The target is an N-acetyltransferase from Leptospira.

Target sequence: MDLHLRPVSTSDSELLFGWVNEPEVRKNSFDSKPIEWKNHLVWFENKIKDKNSIILILEFEKKPIGQIRFDKENKTKTYRIDFSVDARYRGKGLGKHIIKLGCEYLENQLLKNKISLIGEVKTENIASQKSFLSNGFKINSKGSNKIVFEKNI

Starting binder sequence: MLRRFRAGSSEEERFWLYRLLRGYYRRIVYFGGDEAEMARVEAELRALEATFSPERREEAREATRRFIRHLRERGFSPELIARFEARL

This is the structural model for those sequences.
């Protein structure tokens, strides 16, 4: 499968809105409420201008199939990962691939600066946990409803 | 999901659903989905559109025009683009 990542563009707002509101994505989020368009649009316009945020679109033959976002915590070298794969492409190991490609992209952008990556995942979200583990993330902490994965690069 | 939002829903709620359904339609067209599914979703889009004010219908058309421009800029095939142009 010929996969590559591209930066988000202003034309991706509705694409991301659709993905974030997919039932499985809402279920796996720590705030499971449906996302309102107005709130999404404000968030999106702020995120694409935010130098501490990187949003990437996974493509297969130009067709968008998933997203990964890295959000830098202010005054730290820690980035939080959020990712999702389009419902029609789940169960194909693409979660592993999008994290791998996203981390490689970020390393190239940061020119060998040491950083910490974290992913926070619900304990019932086994697929996401496997995607982080397959990329060499280790469990940093494990609560009753949340697992924190961490990798230094 | 559609059934909850059709009965007694506000225009704002129906347009929220419309954006989701339109996004889903775009994605299944990208992937070359089942023609019967594409036709069913398109019919649902038309049914929602019929409930909108003229202002909301124009907003929906303008969003489709922007999407078509995006597809052209990205170099998608004329056949795929024409499917969305037929929706204007």

All structures and effects on binding here are computed rather than measured, and the predictions may be mistaken.

## Round 1: positions 16 and 76

With Trp16Ser and Phe76Tyr, the binder is predicted to bind far worse than the starting design, our baseline. Trp16, in the binder's first helix, lies against target Phe17 and Pro34 and hydrogen-bonds to the Ile35 backbone, while Phe76, in a loop, rests on target Lys62. Serine gives up a broad aromatic surface, but the variant has no reliable placement on the target to test that explanation.

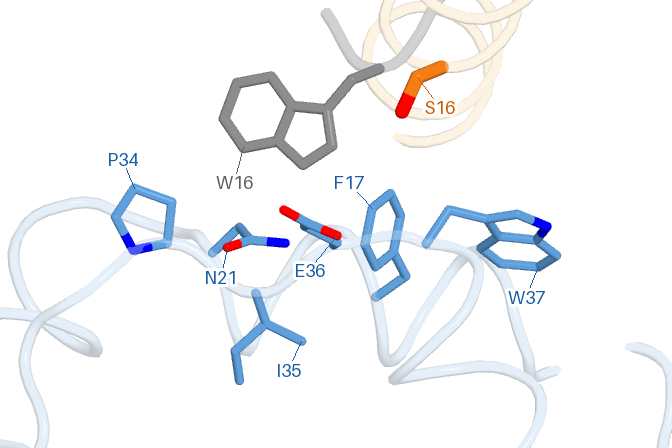
Trp16Ser near target Phe17, Pro34 and Ile35, with the old side chain gray, the new one orange and target residues blue. Only one of the repeated predictions is pictured each time, with dashes for its possible hydrogen bonds; a bond that most other predictions lack is treated as absent in the text.

## Round 2: positions 16, 22 and 28

Trp16Arg, Arg22His and Ile28Trp are together expected to hurt badly. In the baseline's first helix, Arg22 forms a salt bridge with target Glu14 and Ile28 leans on target Arg88. Histidine is shorter than arginine and mostly neutral, and tryptophan needs more room than isoleucine, but no dependable model emerges to show which matters.

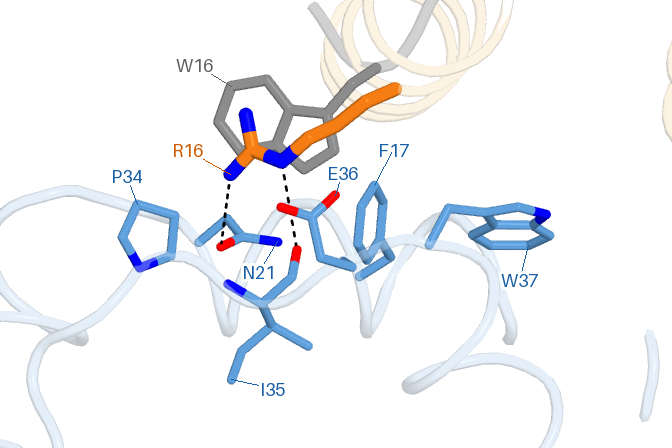
Trp16Arg beside target Phe17, Pro34 and Ile35.

## Round 3: positions 16, 26 and 76

Combining Trp16Arg, Arg26Tyr and Phe76Asp is strongly disfavored by the calculation. Binder Arg26, also in the first helix, pairs with target Glu14, and tyrosine lacks that charge. The other replacements put charges where aromatic rings meet the target. The binding arrangement becomes uncertain, so these remain possible causes only.

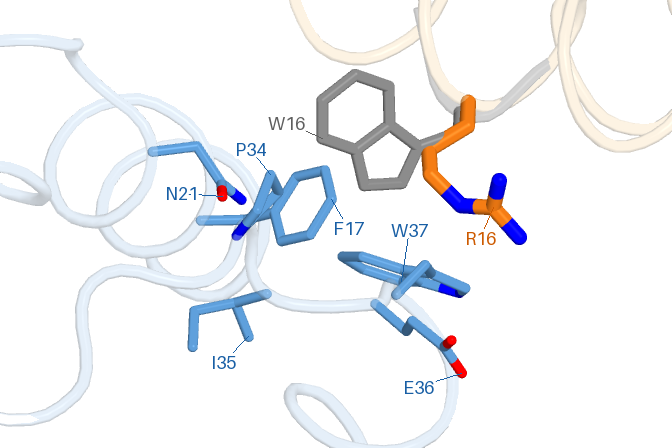
Trp16Arg, overlaid on the baseline pose, near target Phe17 and Pro34.

## Round 4: positions 28 and 31

Predicted affinity is much lower with Ile28Leu and Phe31Glu. Phe31, in the binder's first helix, nestles among target Lys63, Ile65, Asp86, Arg88 and Tyr89. Glutamate would bring a negative charge near Asp86 and remove the ring, which seems more disruptive than exchanging isoleucine for leucine, though the variant cannot be placed with confidence.

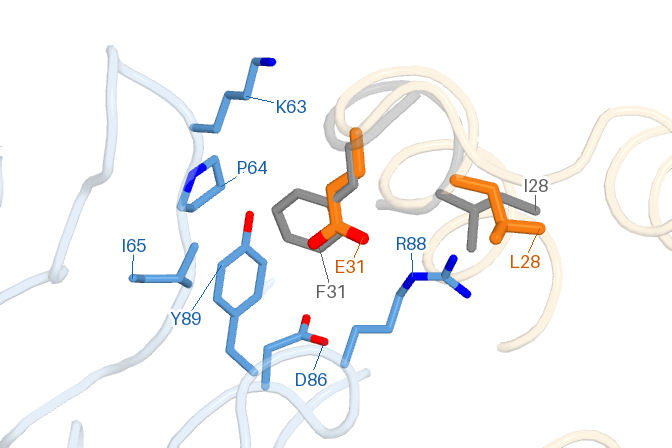
Phe31Glu and Ile28Leu, overlaid on the baseline pose, by target Ile65, Asp86 and Arg88.

## Round 5: positions 27, 28 and 31

Arg27Met, Ile28Val and Phe31Ile are predicted to destabilize the complex severely, leaving no trustworthy pose. Arg27, in the binder's first helix, lies along target Leu15 and Trp19 and forms salt bridges with target Glu22 and Asp86. Methionine could mimic that packing but not the charge, and the other replacements shrink hydrophobic side chains beside target Arg88.

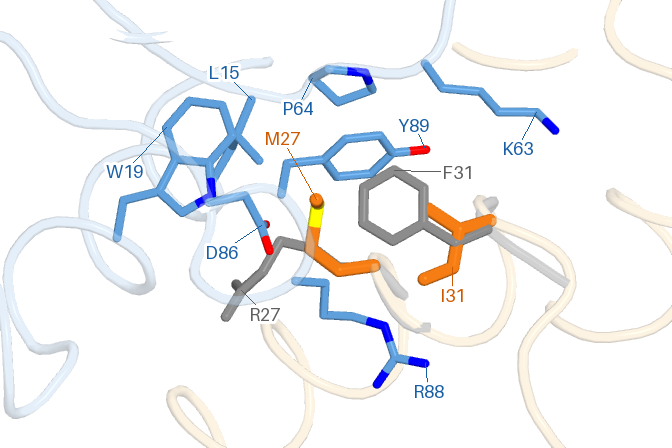
Arg27Met and Phe31Ile, overlaid on the baseline pose, near target Leu15, Trp19, Asp86 and Tyr89.

## Round 6: positions 16, 24 and 37

The calculation heavily disfavors Trp16Glu with Tyr24Glu and Glu37Ser. Binder Tyr24 only grazes target Arg88, whereas Glu37, from the binder's second helix, forms a salt bridge to it. Serine cannot keep that pairing, and the new glutamates add negative charge near a fairly acidic surface. Either could contribute, but the modelled complex is too uncertain to say.

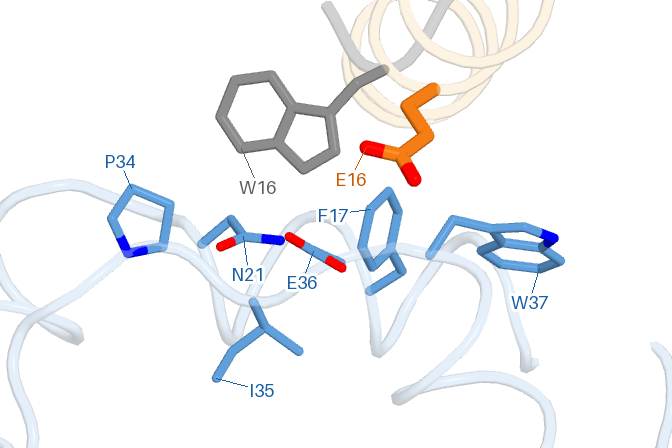
Trp16Glu near target Phe17, Ile35 and Glu36.

## Round 7: positions 19, 31 and 74

A binder carrying Arg19Tyr, Phe31Trp and Arg74His is predicted to bind much worse. Arg19, in the first helix, pairs with target Glu14 and lies against target Phe17 and Trp37. Arg74, in the third, pairs with target Glu59 despite the like charge of target Arg6 nearby. Those salt bridges would probably go, and tryptophan may crowd the Phe31 site, although no clear pose confirms this.

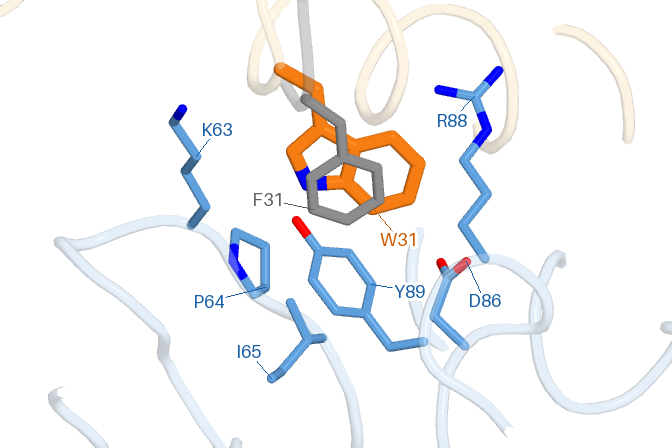
Phe31Trp among target Lys63, Ile65, Arg88 and Tyr89.

## Round 8: positions 20 and 31

Leu20Ala and Phe31Ala are expected to hurt greatly. Leu20, in the binder's first helix, covers target Phe17 and Asn21. Cutting both side chains to a methyl group plausibly leaves too little buried surface, and the binder no longer finds a convincing position.

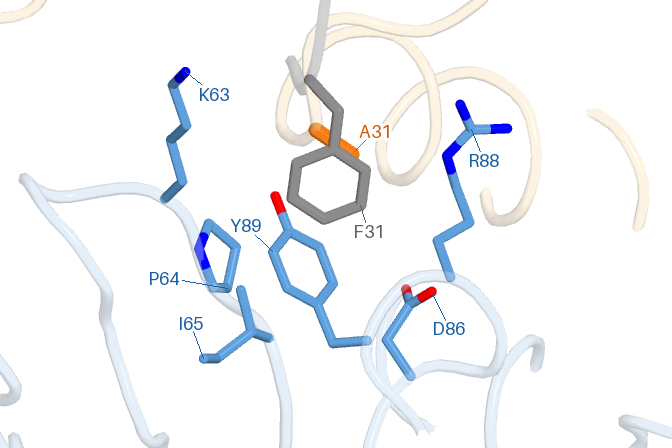
Phe31Ala among target Lys63, Ile65, Arg88 and Tyr89.

## Round 9: positions 24 and 27

Tyr24Thr with Arg27Met gives far lower predicted affinity and no reliable complex. Since Tyr24 hardly reaches the target, losing Arg27's salt bridges to target Glu22 and Asp86 is the likelier explanation, though threonine could also weaken the binder's helix.

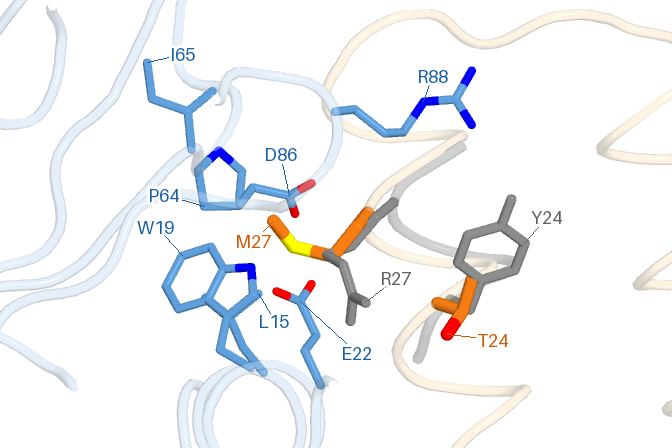
Arg27Met and Tyr24Thr, overlaid on the baseline pose, near target Glu22, Asp86 and Arg88.

## Round 10: positions 20 and 27

Leu20Tyr and Arg27Met are predicted to destabilize the complex greatly. Tyrosine may be too bulky against target Phe17 and Asn21, but the pose is again unresolved. Methionine at binder position 27 has now fared poorly with different partners, suggesting that the charge matters. The starting design remains the baseline.

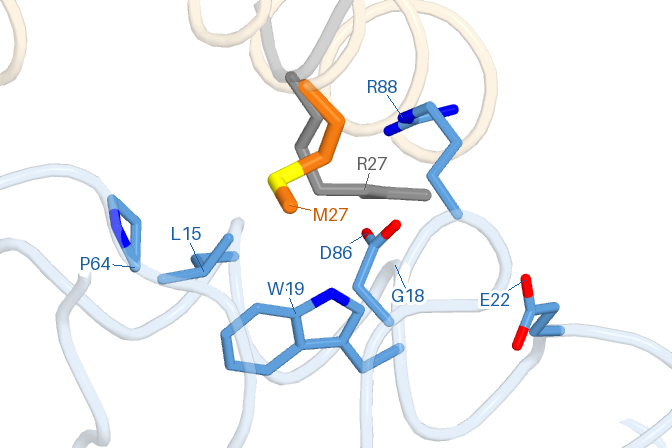
Arg27Met near target Leu15, Trp19, Glu22 and Asp86.

## Round 11: positions 15 and 26

With Phe15His and Arg26Gln, the binder is predicted to bind far better, and this becomes the baseline. Phe15, in the first helix, has no consistent target contact, whereas His15 settles against target Trp37. Gln26 trades the salt bridge to target Glu14 for a hydrogen bond. Binder Arg19 and Arg22 already pair with that glutamate, so a neutral donor may ease crowding of positive charge, though neither replacement is tested alone.

Elsewhere, binder Trp16 shifts its packing from target Pro34 to Glu36, binder Arg22 packs against Glu14, and the binder's Arg66 backbone hydrogen-bonds to target Ser11. Binder Ile28 and Tyr30 lose their packing on target Arg88 and Lys63, respectively.

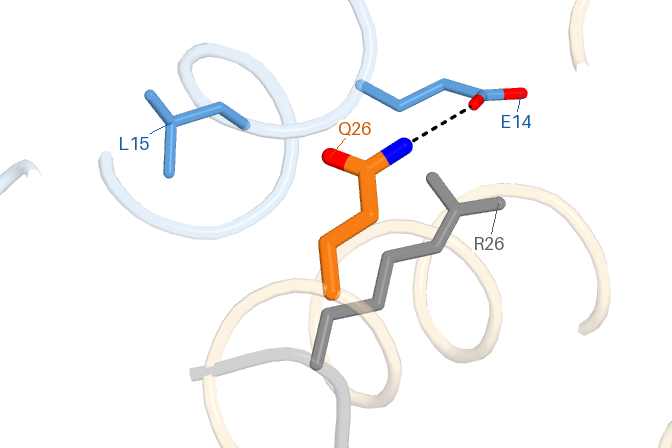
Arg26Gln beside target Glu14 and Leu15.

## Round 12: positions 19, 26 and 28

Against this baseline, Arg19Leu, Gln26Lys and Ile28Tyr are strongly disfavored by the calculation. Leucine cannot maintain Arg19's salt bridge to target Glu14, lysine restores positive charge at position 26, and tyrosine adds bulk where Ile28 just brushes target Arg88. Without a dependable pose, their effects cannot be separated.

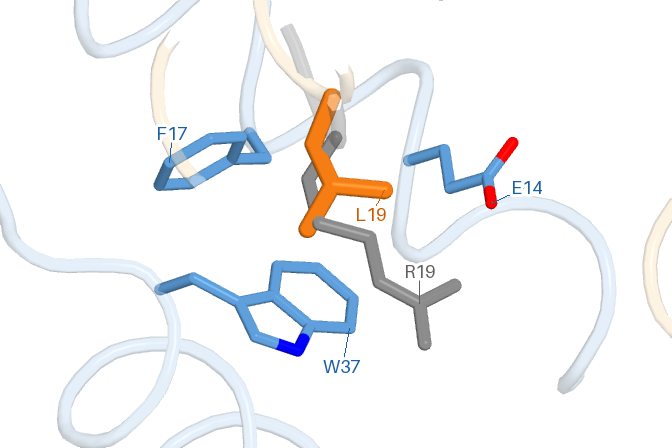
Arg19Leu beside target Glu14, Phe17 and Trp37.

## Round 13: positions 16, 28 and 76

Predicted affinity is higher with Trp16Ser, Ile28Leu and Phe76Tyr, and all three join the baseline. Ser16 gives up tryptophan's contacts with target Phe17 and Ile35 but hydrogen-bonds to target Glu36 and the Trp37 backbone. Tyr76 still rests on target Lys62 and adds a hydrogen bond to its backbone, while Leu28 makes no lasting contact. Binder Phe31 gains packing on target Asp86, but His15 leaves target Trp37 and Leu20 leaves target Asn21.

The new hydrogen bonds may account for the gain. Yet Trp16Ser and Phe76Tyr fared very poorly in round 1, so their effect apparently depends on His15, Gln26 or Leu28, and the large ring at position 16 is evidently dispensable here.

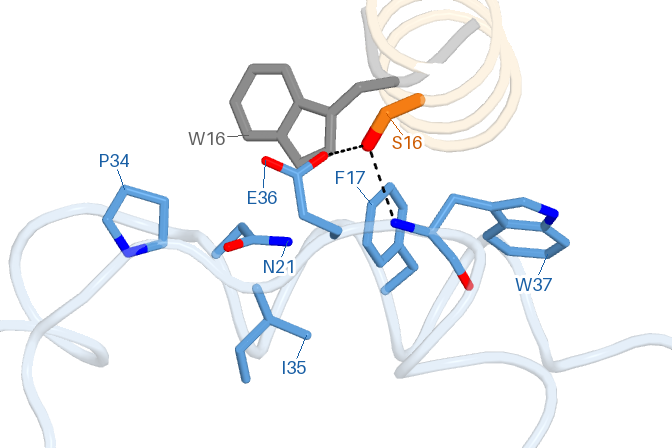
Trp16Ser near target Phe17, Glu36 and Trp37.

## Round 14: positions 19 and 74

Arg19Phe with Arg74Gln is expected to hurt, so the baseline stays. Phe19 preserves the packing on target Glu14, Phe17 and Trp37 but loses the salt bridge. Gln74 keeps its backbone hydrogen bond to target Lys62 and avoids the repulsion from target Arg6, at the cost of pairing with Glu59. Binder Phe31 also loses contact with target Asp86, and binder Gly75 its backbone hydrogen bond to Lys62. Retained packing seemingly cannot make up for the lost polar contacts.

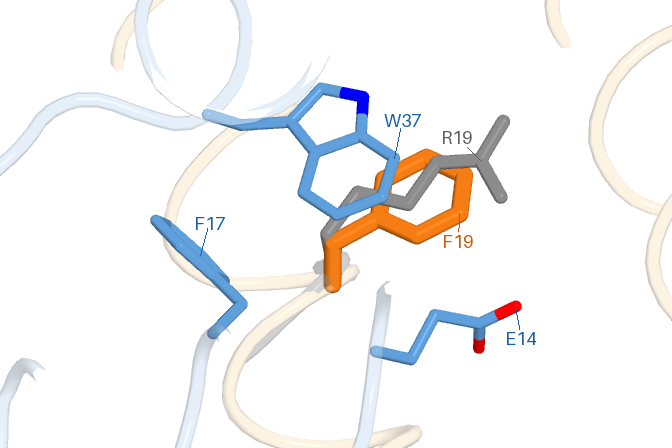
Arg19Phe beside target Glu14, Phe17 and Trp37.

## Round 15: positions 20 and 27

The pair Leu20Ile and Arg27Ile is predicted to bind far worse, with no credible pose. Isoleucine reshapes position 20's contact with target Phe17, and at position 27 it has neither the reach nor the charge for target Glu22 and Asp86. Its branching near the backbone also suits a helix less well.

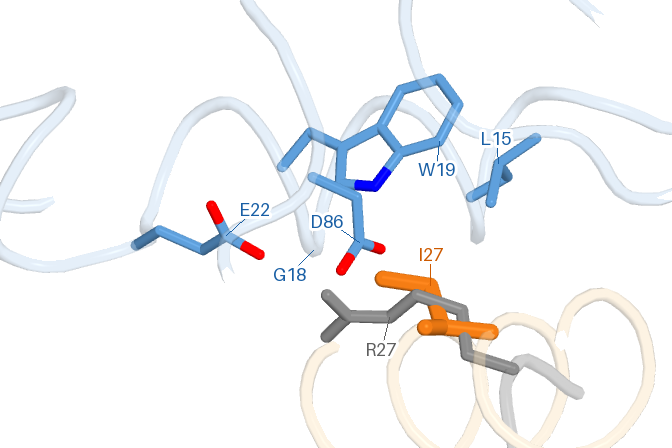
Arg27Ile, overlaid on the baseline pose, near target Trp19, Glu22 and Asp86.

## Round 16: positions 19 and 22

Arg19Ser and Arg22Leu are predicted to destabilize the complex markedly. Both arginines pack against and pair with target Glu14. Replacing them removes its positive partners, and serine is probably too short to cover target Phe17 and Trp37. This is inference, since the variant's placement is uncertain.

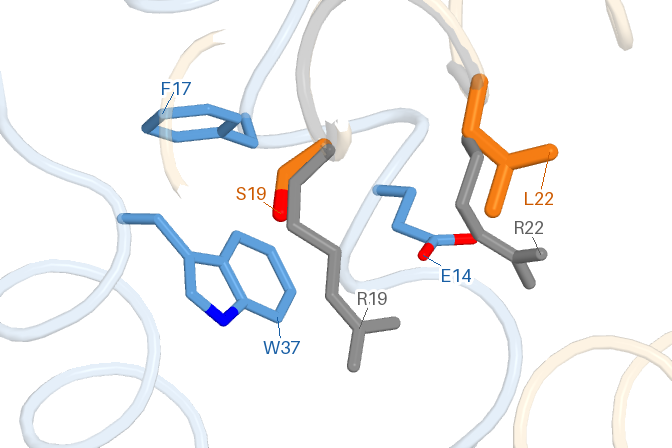
Arg19Ser and Arg22Leu, overlaid on the baseline pose, near target Glu14, Phe17 and Trp37.

## The final design and the target's preferences

The best design comes from round 13 and carries Phe15His, Trp16Ser, Arg26Gln, Ile28Leu and Phe76Tyr. It is predicted to bind far better than the start, with a confidently modelled interface.

Final binder sequence: MLRRFRAGSSEEERHSLYRLLRGYYQRLVYFGGDEAEMARVEAELRALEATFSPERREEAREATRRFIRHLRERGYSPELIARFEARL

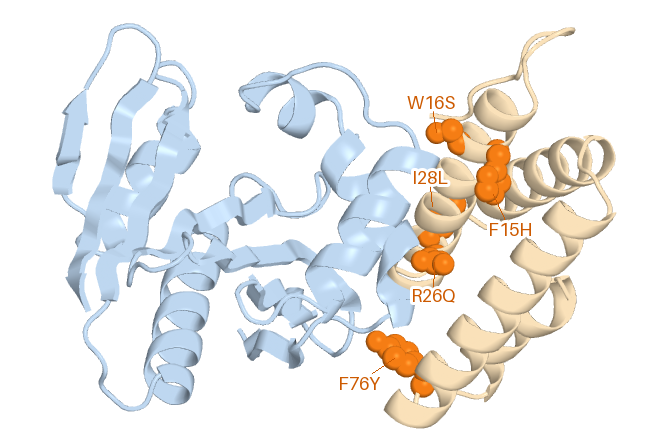
The final complex, with the target pale blue, the binder pale orange and side chains that differ from the start as orange spheres.

The predictions favor a first helix that meets the target's acidic residues with arginines, which supply both charge and packing: Arg19 and Arg22 at target Glu14, and Arg27 across target Leu15 and Trp19 to Glu22 and Asp86. They also favor keeping binder Leu20 on target Phe17, binder Phe31 in the patch around target Ile65, Arg88 and Tyr89, and binder Arg74 near target Glu59.

Around this core, neutral hydrogen-bonding side chains suit the calculation: Gln26 at target Glu14, Ser16 at target Glu36 and Trp37, and Tyr76 at target Lys62, the last two only in the company of His15, Gln26 and Leu28. It disfavors every variant that removes the arginine at 19, 22, 27 or 74, or alters Leu20 or Phe31. Since replacements always come in groups, these preferences are firmer for the combinations than for any single position.